# Fitting a nanobody to a ribosomal RNA methyltransferase

The starting design is a 119-residue nanobody modelled against a largely helical surface of ribosomal RNA large subunit methyltransferase H from Veillonella.

Target sequence: MKFSIYCIGKLKEPYLREGVAEFVKRLQPYGGVTITELPESKLGDKPSPSDKQKALYDEGQRLLKYCNPQAFVVLLDVYGKQMSSEELAKRISELEVQGHSEMIFFIGGAFGVSEELRQRAQWKLSISPMTFTHQMVRLVLVEQLYRACKINRNEPYHW

Starting nanobody: QVQLQESGGGLVQAGGSLRLSCAASGITGSVLFLAWYRQTPGKQRERIAIILLTGVTFYVDSVKGRFTISRDDAKNTMYLQMNSLIPEDTAVYYCNLVAVGGFILEEFWGRGTQVTVSS

The two are predicted to dock like this:
Amino acid sequence: MKFSIYCIGKLKEPYLREGVAEFVKRLQPYGGVTITELPESKLGDKPSPSDKQKALYDEGQRLLKYCNPQAFVVLLDVYGKQMSSEELAKRISELEVQGHSEMIFFIGGAFGVSEELRQRAQWKLSISPMTFTHQMVRLVLVEQLYRACKINRNEPYHW
Amino acid sequence: QVQLQESGGGLVQAGGSLRLSCAASGITGSVLFLAWYRQTPGKQRERIAIILLTGVTFYVDSVKGRFTISRDDAKNTMYLQMNSLIPEDTAVYYCNLVAVGGFILEEFWGRGTQVTVSS
């Protein structure tokens, strides 16, 4: 399974950048992961509701252009379903048996995601709690994907 | 419930060394990272060292080369080796743990241990 992560903005903390990079390296033997960082929309200090909606739509359209139509799409959403590491591993294995070769994960920015992107997502996966930034979500996601690969191969992973 | 207990603080002369320990108990998920913070009176708590579950470490410039974070997974214990101490290192030192369980992040703090570096 090849993993692709699409997210908004850059990692600001060096430890987050180094942590994410290490898991990206560790995922290479399992099909690899690519991370595409889209720039945040340039809005003024006090954007109107219609300015936010247009920025959101434009971001969604850019992301959908890069979506392989055959990829299985997951949205990381506060209202999504929570899943254990074992269940994530099982679901990935089932998708492989069903003939999927790519999973795409979307991490939205501060004002969310477009409705078109929500409709394209086949899973909505929750990461909580609210005390952590969307940048931490990126680190958690790559760690959990690596853990799922270890589980599916019965390989030791002691953390 | 996760509990963190720091030890190893105290009074030391400038140029000296201390080793802080943070014993963790009650962990019910994967530890994503462990960190040391410090706080001086009237200032915000500062993260000074981090160790990720991968073993990757990061330090702020003010302690880089003098402090070493490490962990012993068999004992669920994190350490901070502090060498070449200066009076500016005087602070309360806190251990911090971030755990992941089924995509749920939780953050835990110790009560702190005082380090005092005399001139």

Numbering runs sequentially along each chain, without an antibody scheme. The binder's CDR1 loop touches target Leu139, Glu143 and the terminal Trp159. CDR2 lies along the target helix carrying Tyr15, Glu22 and Arg26, while CDR3 sets Phe103 among target Leu88, Leu125, Ile127 and Leu141. Every structure and every effect on binding described here is computed rather than measured.

## CDR2 and the edges of CDR3

Binder Leu53 rests against target Glu143, Tyr157 and Trp159. Is changing leucine 53 to valine favourable for predicted binding?

Prediction: Yes, favourable, and the change is kept. Val53 retains target Tyr157 and meets Phe23 in place of Glu143 and Trp159. A shorter hydrophobic side chain may fit more easily among these rings.

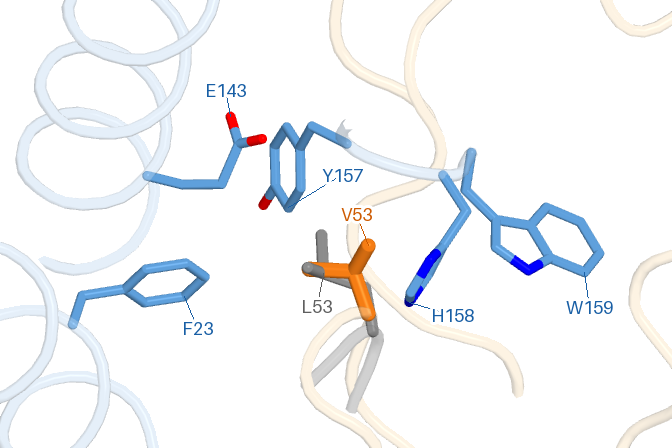
Leucine 53 to valine, with the old side chain gray, the new one orange, and target Phe23, Glu143, Tyr157 and Trp159 blue. The close-ups each come from a single predicted structure, whose polar contacts are dashed; a bond that most other predictions lack is treated as absent in the text.

Binder Phe58 touches target Pro14, Tyr15 and Glu18, while binder Gly101 grazes target Met83. How is modelled binding affected by changing phenylalanine 58 to histidine and glycine 101 to glutamate?

Prediction: Positively, so both changes carry forward. His58 stays on target Pro14 and Tyr15, and Glu101 brushes target Met83 and Ser85. A more polar ring may suit the acidic neighbourhood of target Glu18, but neither change can be credited separately.

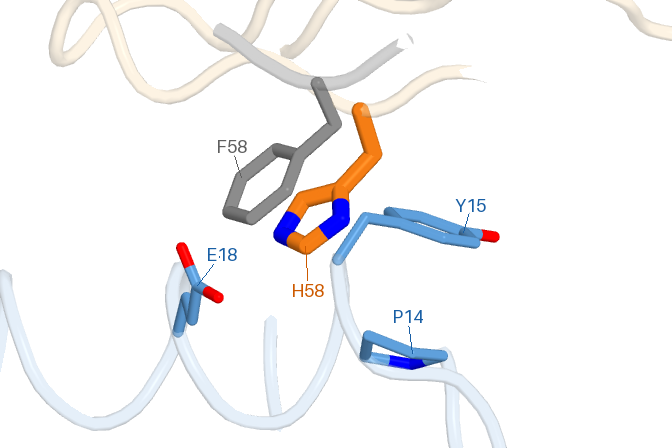
Phenylalanine 58 to histidine, beside target Pro14, Tyr15 and Glu18.

Binder Val56 lies against target Glu18 and Glu22. Does changing valine 56 to leucine weaken predicted binding?

Prediction: No, binding looks unaffected, and valine stays. Leu56 touches only target Glu18. Extra hydrophobic bulk probably has little to gain beside charged side chains.

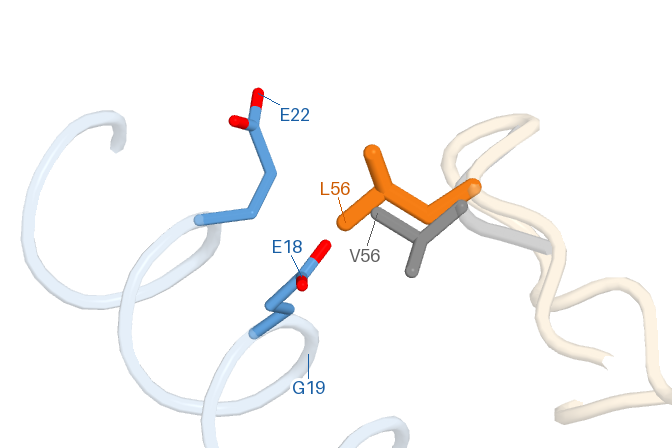
Valine 56 to leucine, near target Glu18, Gly19 and Glu22.

Binder Ile104 leans on target Gln82. Would changing isoleucine 104 to arginine be expected to favour binding?

Prediction: It is neutral, neither favourable nor harmful, and is not adopted. Arg104 only skims target Gln82, which suggests that this contact contributes little.

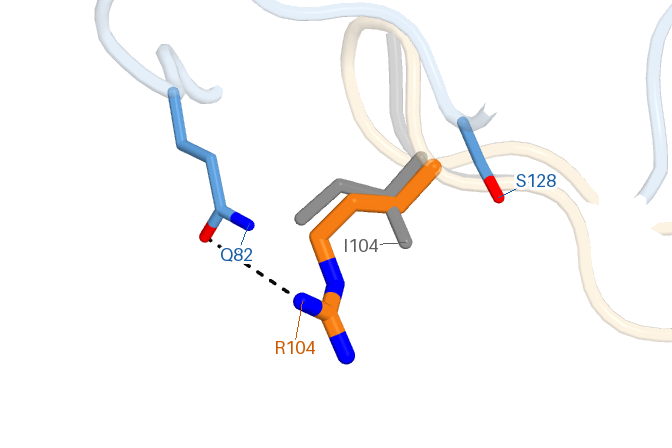
Isoleucine 104 to arginine, with target Gln82 and Ser128.

## CDR2 and the surroundings of the CDR3 pocket

Binder Leu52 contacts target Gly19 and Leu139, and His58 contacts target Pro14 and Tyr15. Binder Phe103 fills a largely hydrophobic pocket, its backbone hydrogen-bonded to that of target Ser128. How does predicted binding respond to changing leucine 52 to phenylalanine, histidine 58 to phenylalanine and phenylalanine 103 to glycine?

Prediction: Very negatively, and the variant is dropped. It has no reliable pose from which to read contacts. Glycine would empty the pocket, and a ring at 52 might crowd the target helix, but these effects cannot be separated.

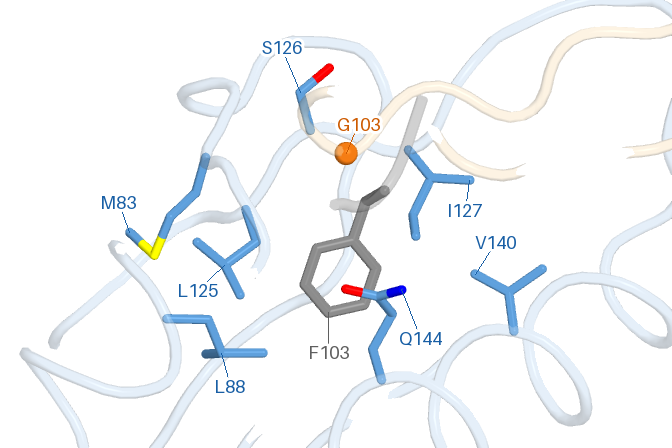
Phenylalanine 103 to glycine, laid onto the earlier design's pose, with target Leu88, Leu125, Ile127 and Val140.

Binder Glu101 lightly touches target Met83 and Ser85. Does changing glutamate 101 to arginine weaken modelled binding?

Prediction: No, it looks much the same, and glutamate remains. Arg101 finds no lasting contact. Binder Gly102 loses its backbone hydrogen bond to target Ser85, and Phe103 loses target Ile127. Tolerance of a charge reversal suggests that charge matters little here.

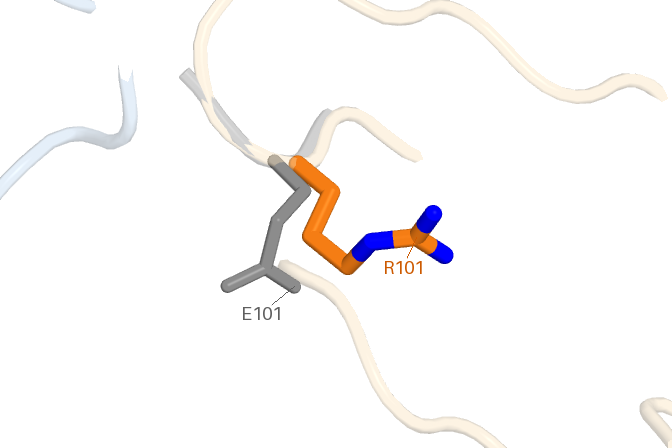
Glutamate 101 to arginine, with no target residue close enough to draw.

In the best design so far, Leu52 touches target Gly19 and Leu139, Val53 now touches target Trp159, and Glu101 grazes target Met83 and Ser85. Is it favourable for predicted binding to change leucine 52 to isoleucine, valine 53 to leucine and glutamate 101 to serine?

Prediction: No, unfavourable, so none is kept. Ile52 shifts to target Tyr15, Leu53 spreads over target Phe23, Glu143, Tyr157 and Trp159, and Ser101 has no steady partner. Altered packing at 52 and renewed bulk at 53 are both plausible costs.

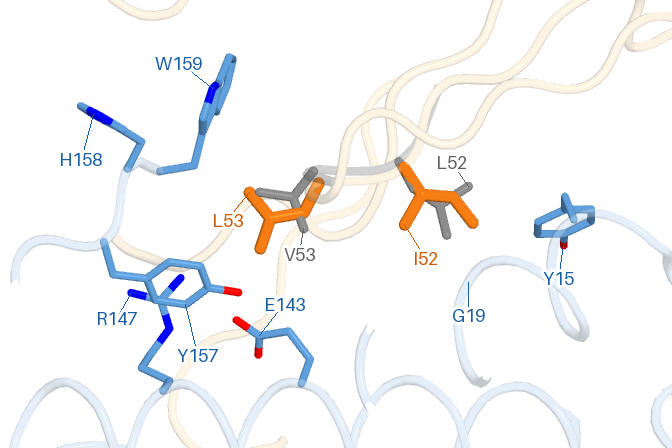
Valine 53 to leucine and leucine 52 to isoleucine, with target Tyr15, Gly19, Glu143, Tyr157 and Trp159.

## The N-terminal helix and the C-terminal tail

Binder Thr54 sits against target Glu22, Phe23 and Arg26. How is computed binding affected by changing threonine 54 to isoleucine?

Prediction: Positively, making this the best design so far. Ile54 keeps those neighbours and shows a backbone hydrogen bond to target Arg26, as the starting design does. Binder Glu101 also gains target Ser84. Isoleucine preserves threonine's branching and probably offers a better nonpolar surface to the target's ring and neighbouring carbon chains.

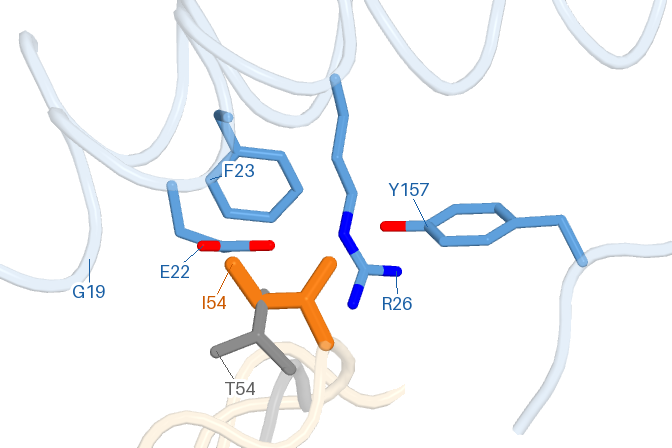
Threonine 54 to isoleucine, against target Glu22, Phe23 and Arg26.

Binder Val31 touches target Trp159. Does changing valine 31 to isoleucine weaken predicted binding?

Prediction: No, binding appears unchanged, and the variant is set aside. Ile31 still touches target Trp159, which gains binder Val53 as a neighbour but loses binder Ile27. The packing seems merely redistributed.

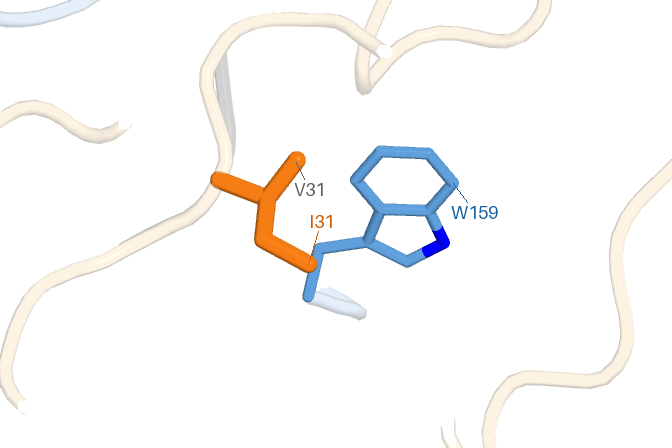
Valine 31 to isoleucine, beside target Trp159.

Binder Leu52 bridges target Gly19 and Leu139. Is changing leucine 52 to serine expected to favour binding?

Prediction: No, it is strongly unfavourable, and leucine stays. The nanobody can no longer be placed with confidence. Target Gly19 has no side chain, so leucine probably fills a hollow between helices that small, polar serine would leave open.

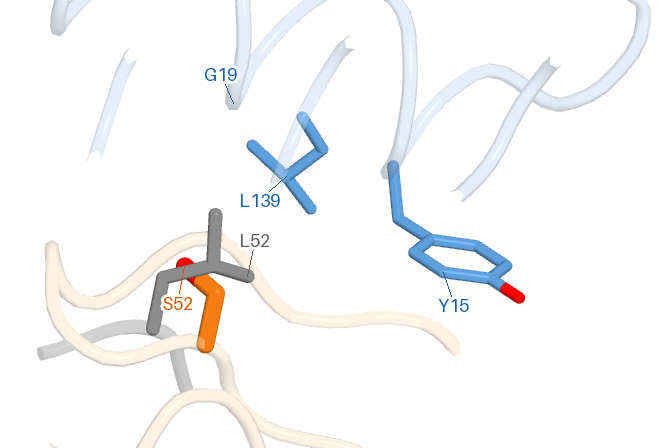
Leucine 52 to serine, with target Tyr15, Gly19 and Leu139.

## Hydrophobic surfaces beneath CDR2 and CDR3

Binder Ile54 contacts target Glu22, Phe23 and Arg26, while Leu105 covers target Phe132 and Val140. What happens to predicted binding on changing isoleucine 54 to threonine and leucine 105 to asparagine?

Prediction: It falls sharply, and both changes are discarded. No dependable pose emerges. Earlier designs dock with Thr54, so suspicion falls on placing a polar amide against a hydrophobic patch, although that change is not tested alone.

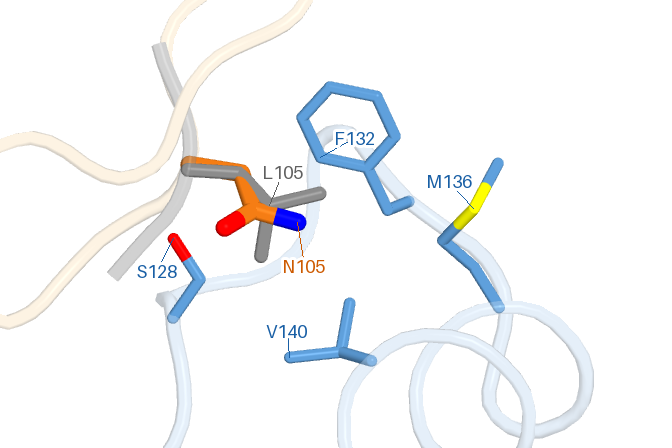
Leucine 105 to asparagine, laid onto the earlier design's pose, with target Ser128, Phe132, Met136 and Val140.

Binder Val53 here rests on target Tyr157, and His58 on target Pro14 and Tyr15. Does changing valine 53 to tyrosine and histidine 58 to arginine weaken modelled binding?

Prediction: Yes, it does, and neither is retained. Tyr53 reaches target Tyr157 and Trp159, while Arg58 adds a salt bridge to target Glu18. Binder Ile54 gains target Gly19 and Val100 gains target Val140, but Val56 loses target Glu22. These mostly added contacts do not explain the decline, though crowding at 53 is possible.

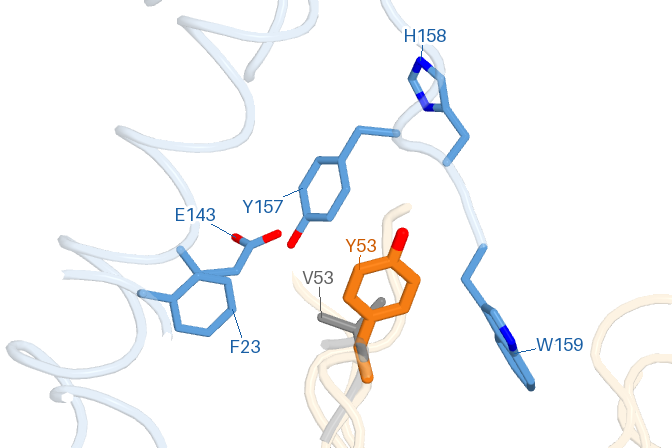
Valine 53 to tyrosine, among target Phe23, Glu143, Tyr157 and Trp159.

Binder Phe103 nestles among target Leu76, Leu88, Leu125, Ile127, Val140, Leu141 and Gln144. Is changing phenylalanine 103 to methionine favourable for predicted binding?

Prediction: It neither helps nor harms, so phenylalanine remains. Met103 loses target Leu76 and Leu88 but keeps the rest, including the backbone bond to target Ser128. Binder Ile54 picks up target Gly19, and Ile104 picks up target Ile127. A flexible hydrophobic chain can apparently stand in for the ring.

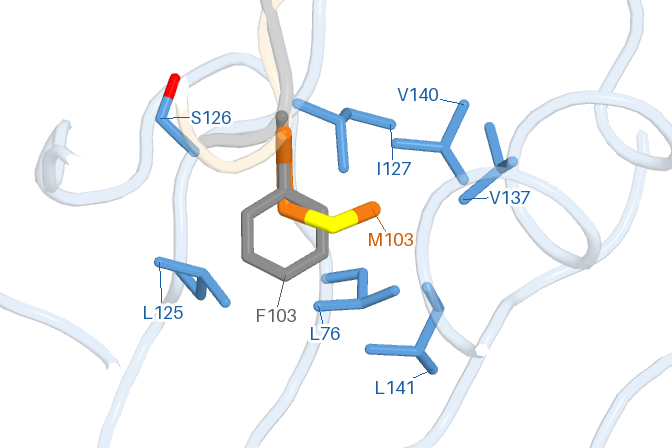
Phenylalanine 103 to methionine, with target Leu76, Leu125, Ile127, Val140 and Leu141.

## The face formed by CDR1 and CDR2

Binder Leu32 touches target Leu139 and Glu143, Leu34 touches target Trp159, and Ile50 touches target Tyr15. How is predicted binding affected by changing leucine 32 to alanine, leucine 34 to tyrosine and isoleucine 50 to tryptophan?

Prediction: Very negatively, leaving the best design so far unchanged. The variant has no trustworthy placement. Alanine may remove useful packing and tryptophan may crowd target Tyr15, but no single change can be blamed.

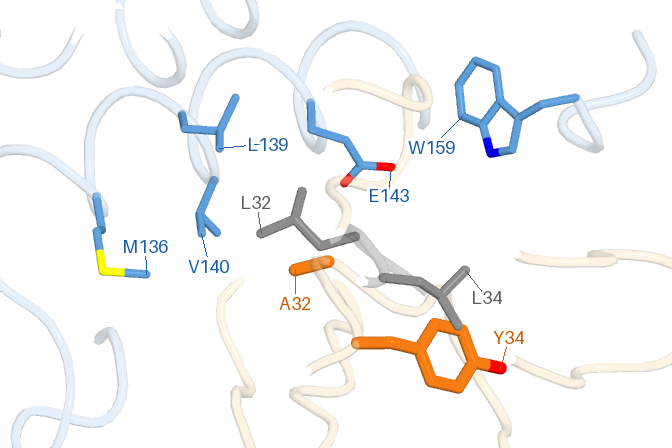
Leucine 32 to alanine and leucine 34 to tyrosine, with target Leu139, Glu143 and Trp159.

Binder Leu52 meets target Gly19 and Leu139, and Val56 meets target Glu18 and Glu22. Does changing leucine 52 to arginine and valine 56 to methionine weaken computed binding?

Prediction: Yes, greatly, and the pair is dropped. No convincing pose is found. Burying a long, charged side chain at 52 is the likelier problem, given that position's sensitivity to serine, though methionine may contribute.

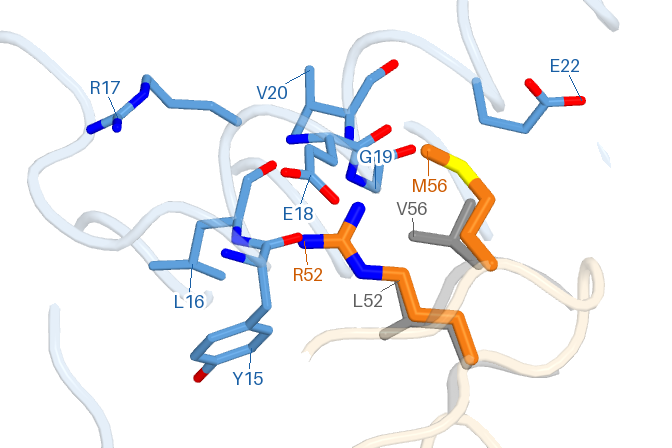
Leucine 52 to arginine and valine 56 to methionine, laid onto the earlier design's pose, with target Tyr15, Glu18, Gly19 and Glu22.

Binder Val31 and Leu34 both touch target Trp159, while binder Ala99 has no regular target contact. Is it favourable for predicted binding to change valine 31 to isoleucine, leucine 34 to tryptophan and alanine 99 to threonine?

Prediction: Yes, favourable, and all three are kept. None of the new residues contacts the target steadily, and target Trp159 loses its packing with binder Ile27 and its hydrogen bond with binder Asp73. The contacts do not explain the gain, which might come from how the loops are supported within the nanobody.

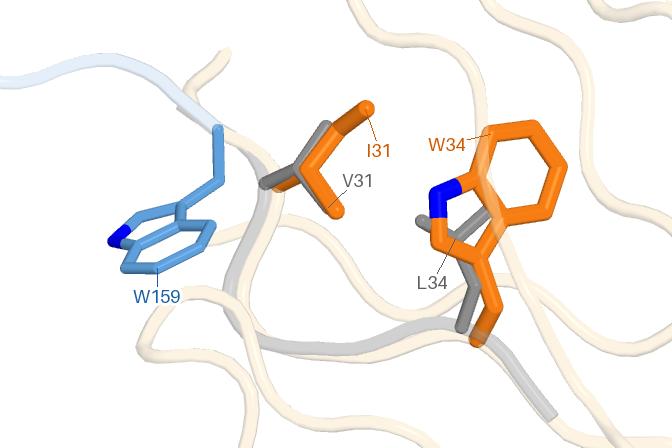
Valine 31 to isoleucine and leucine 34 to tryptophan, with target Trp159.

## The whole interface

This last variant is the best overall, with a confidently modelled interface and far better predicted binding than the start. It carries Ile31, Trp34, Val53, Ile54, His58, Thr99 and Glu101.

Final nanobody: QVQLQESGGGLVQAGGSLRLSCAASGITGSILFWAWYRQTPGKQRERIAIILVIGVTHYVDSVKGRFTISRDDAKNTMYLQMNSLIPEDTAVYYCNLVTVEGFILEEFWGRGTQVTVSS

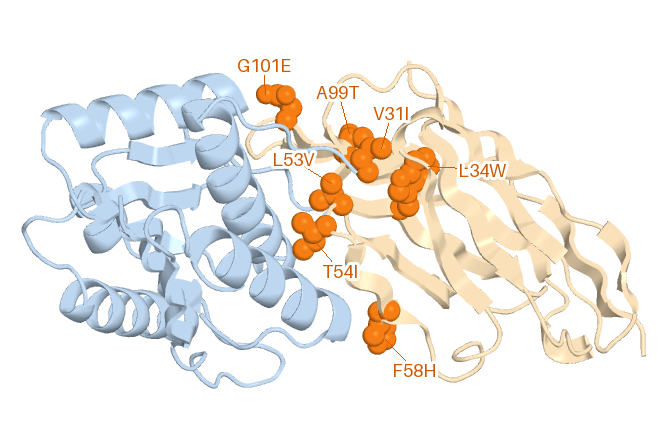
The final complex, with the target pale blue, the binder pale orange and side chains that differ from the start as orange spheres.

In CDR2, the predictions favour leucine at 52 against target Leu139, compact valine at 53 beside target Tyr157, and nonpolar isoleucine at 54 against target Phe23 and Arg26. In CDR3, they favour a sizeable hydrophobic residue at 103, either phenylalanine or methionine, with its backbone paired to target Ser128. Leucines at binder 32 and 105 also seem worth preserving, although that evidence comes from combined changes, as does the support for binder Ile31, Trp34, His58, Thr99 and Glu101.

Binder positions 56, 101 and 104 tolerate the single changes tried. The predictions argue against serine at binder 52 and, less directly, against charge or extra bulk there, large residues at 53, an emptied pocket at 103 and a polar residue at 105. Overall, they favour hydrophobic side chains of fitting size over simply adding contacts.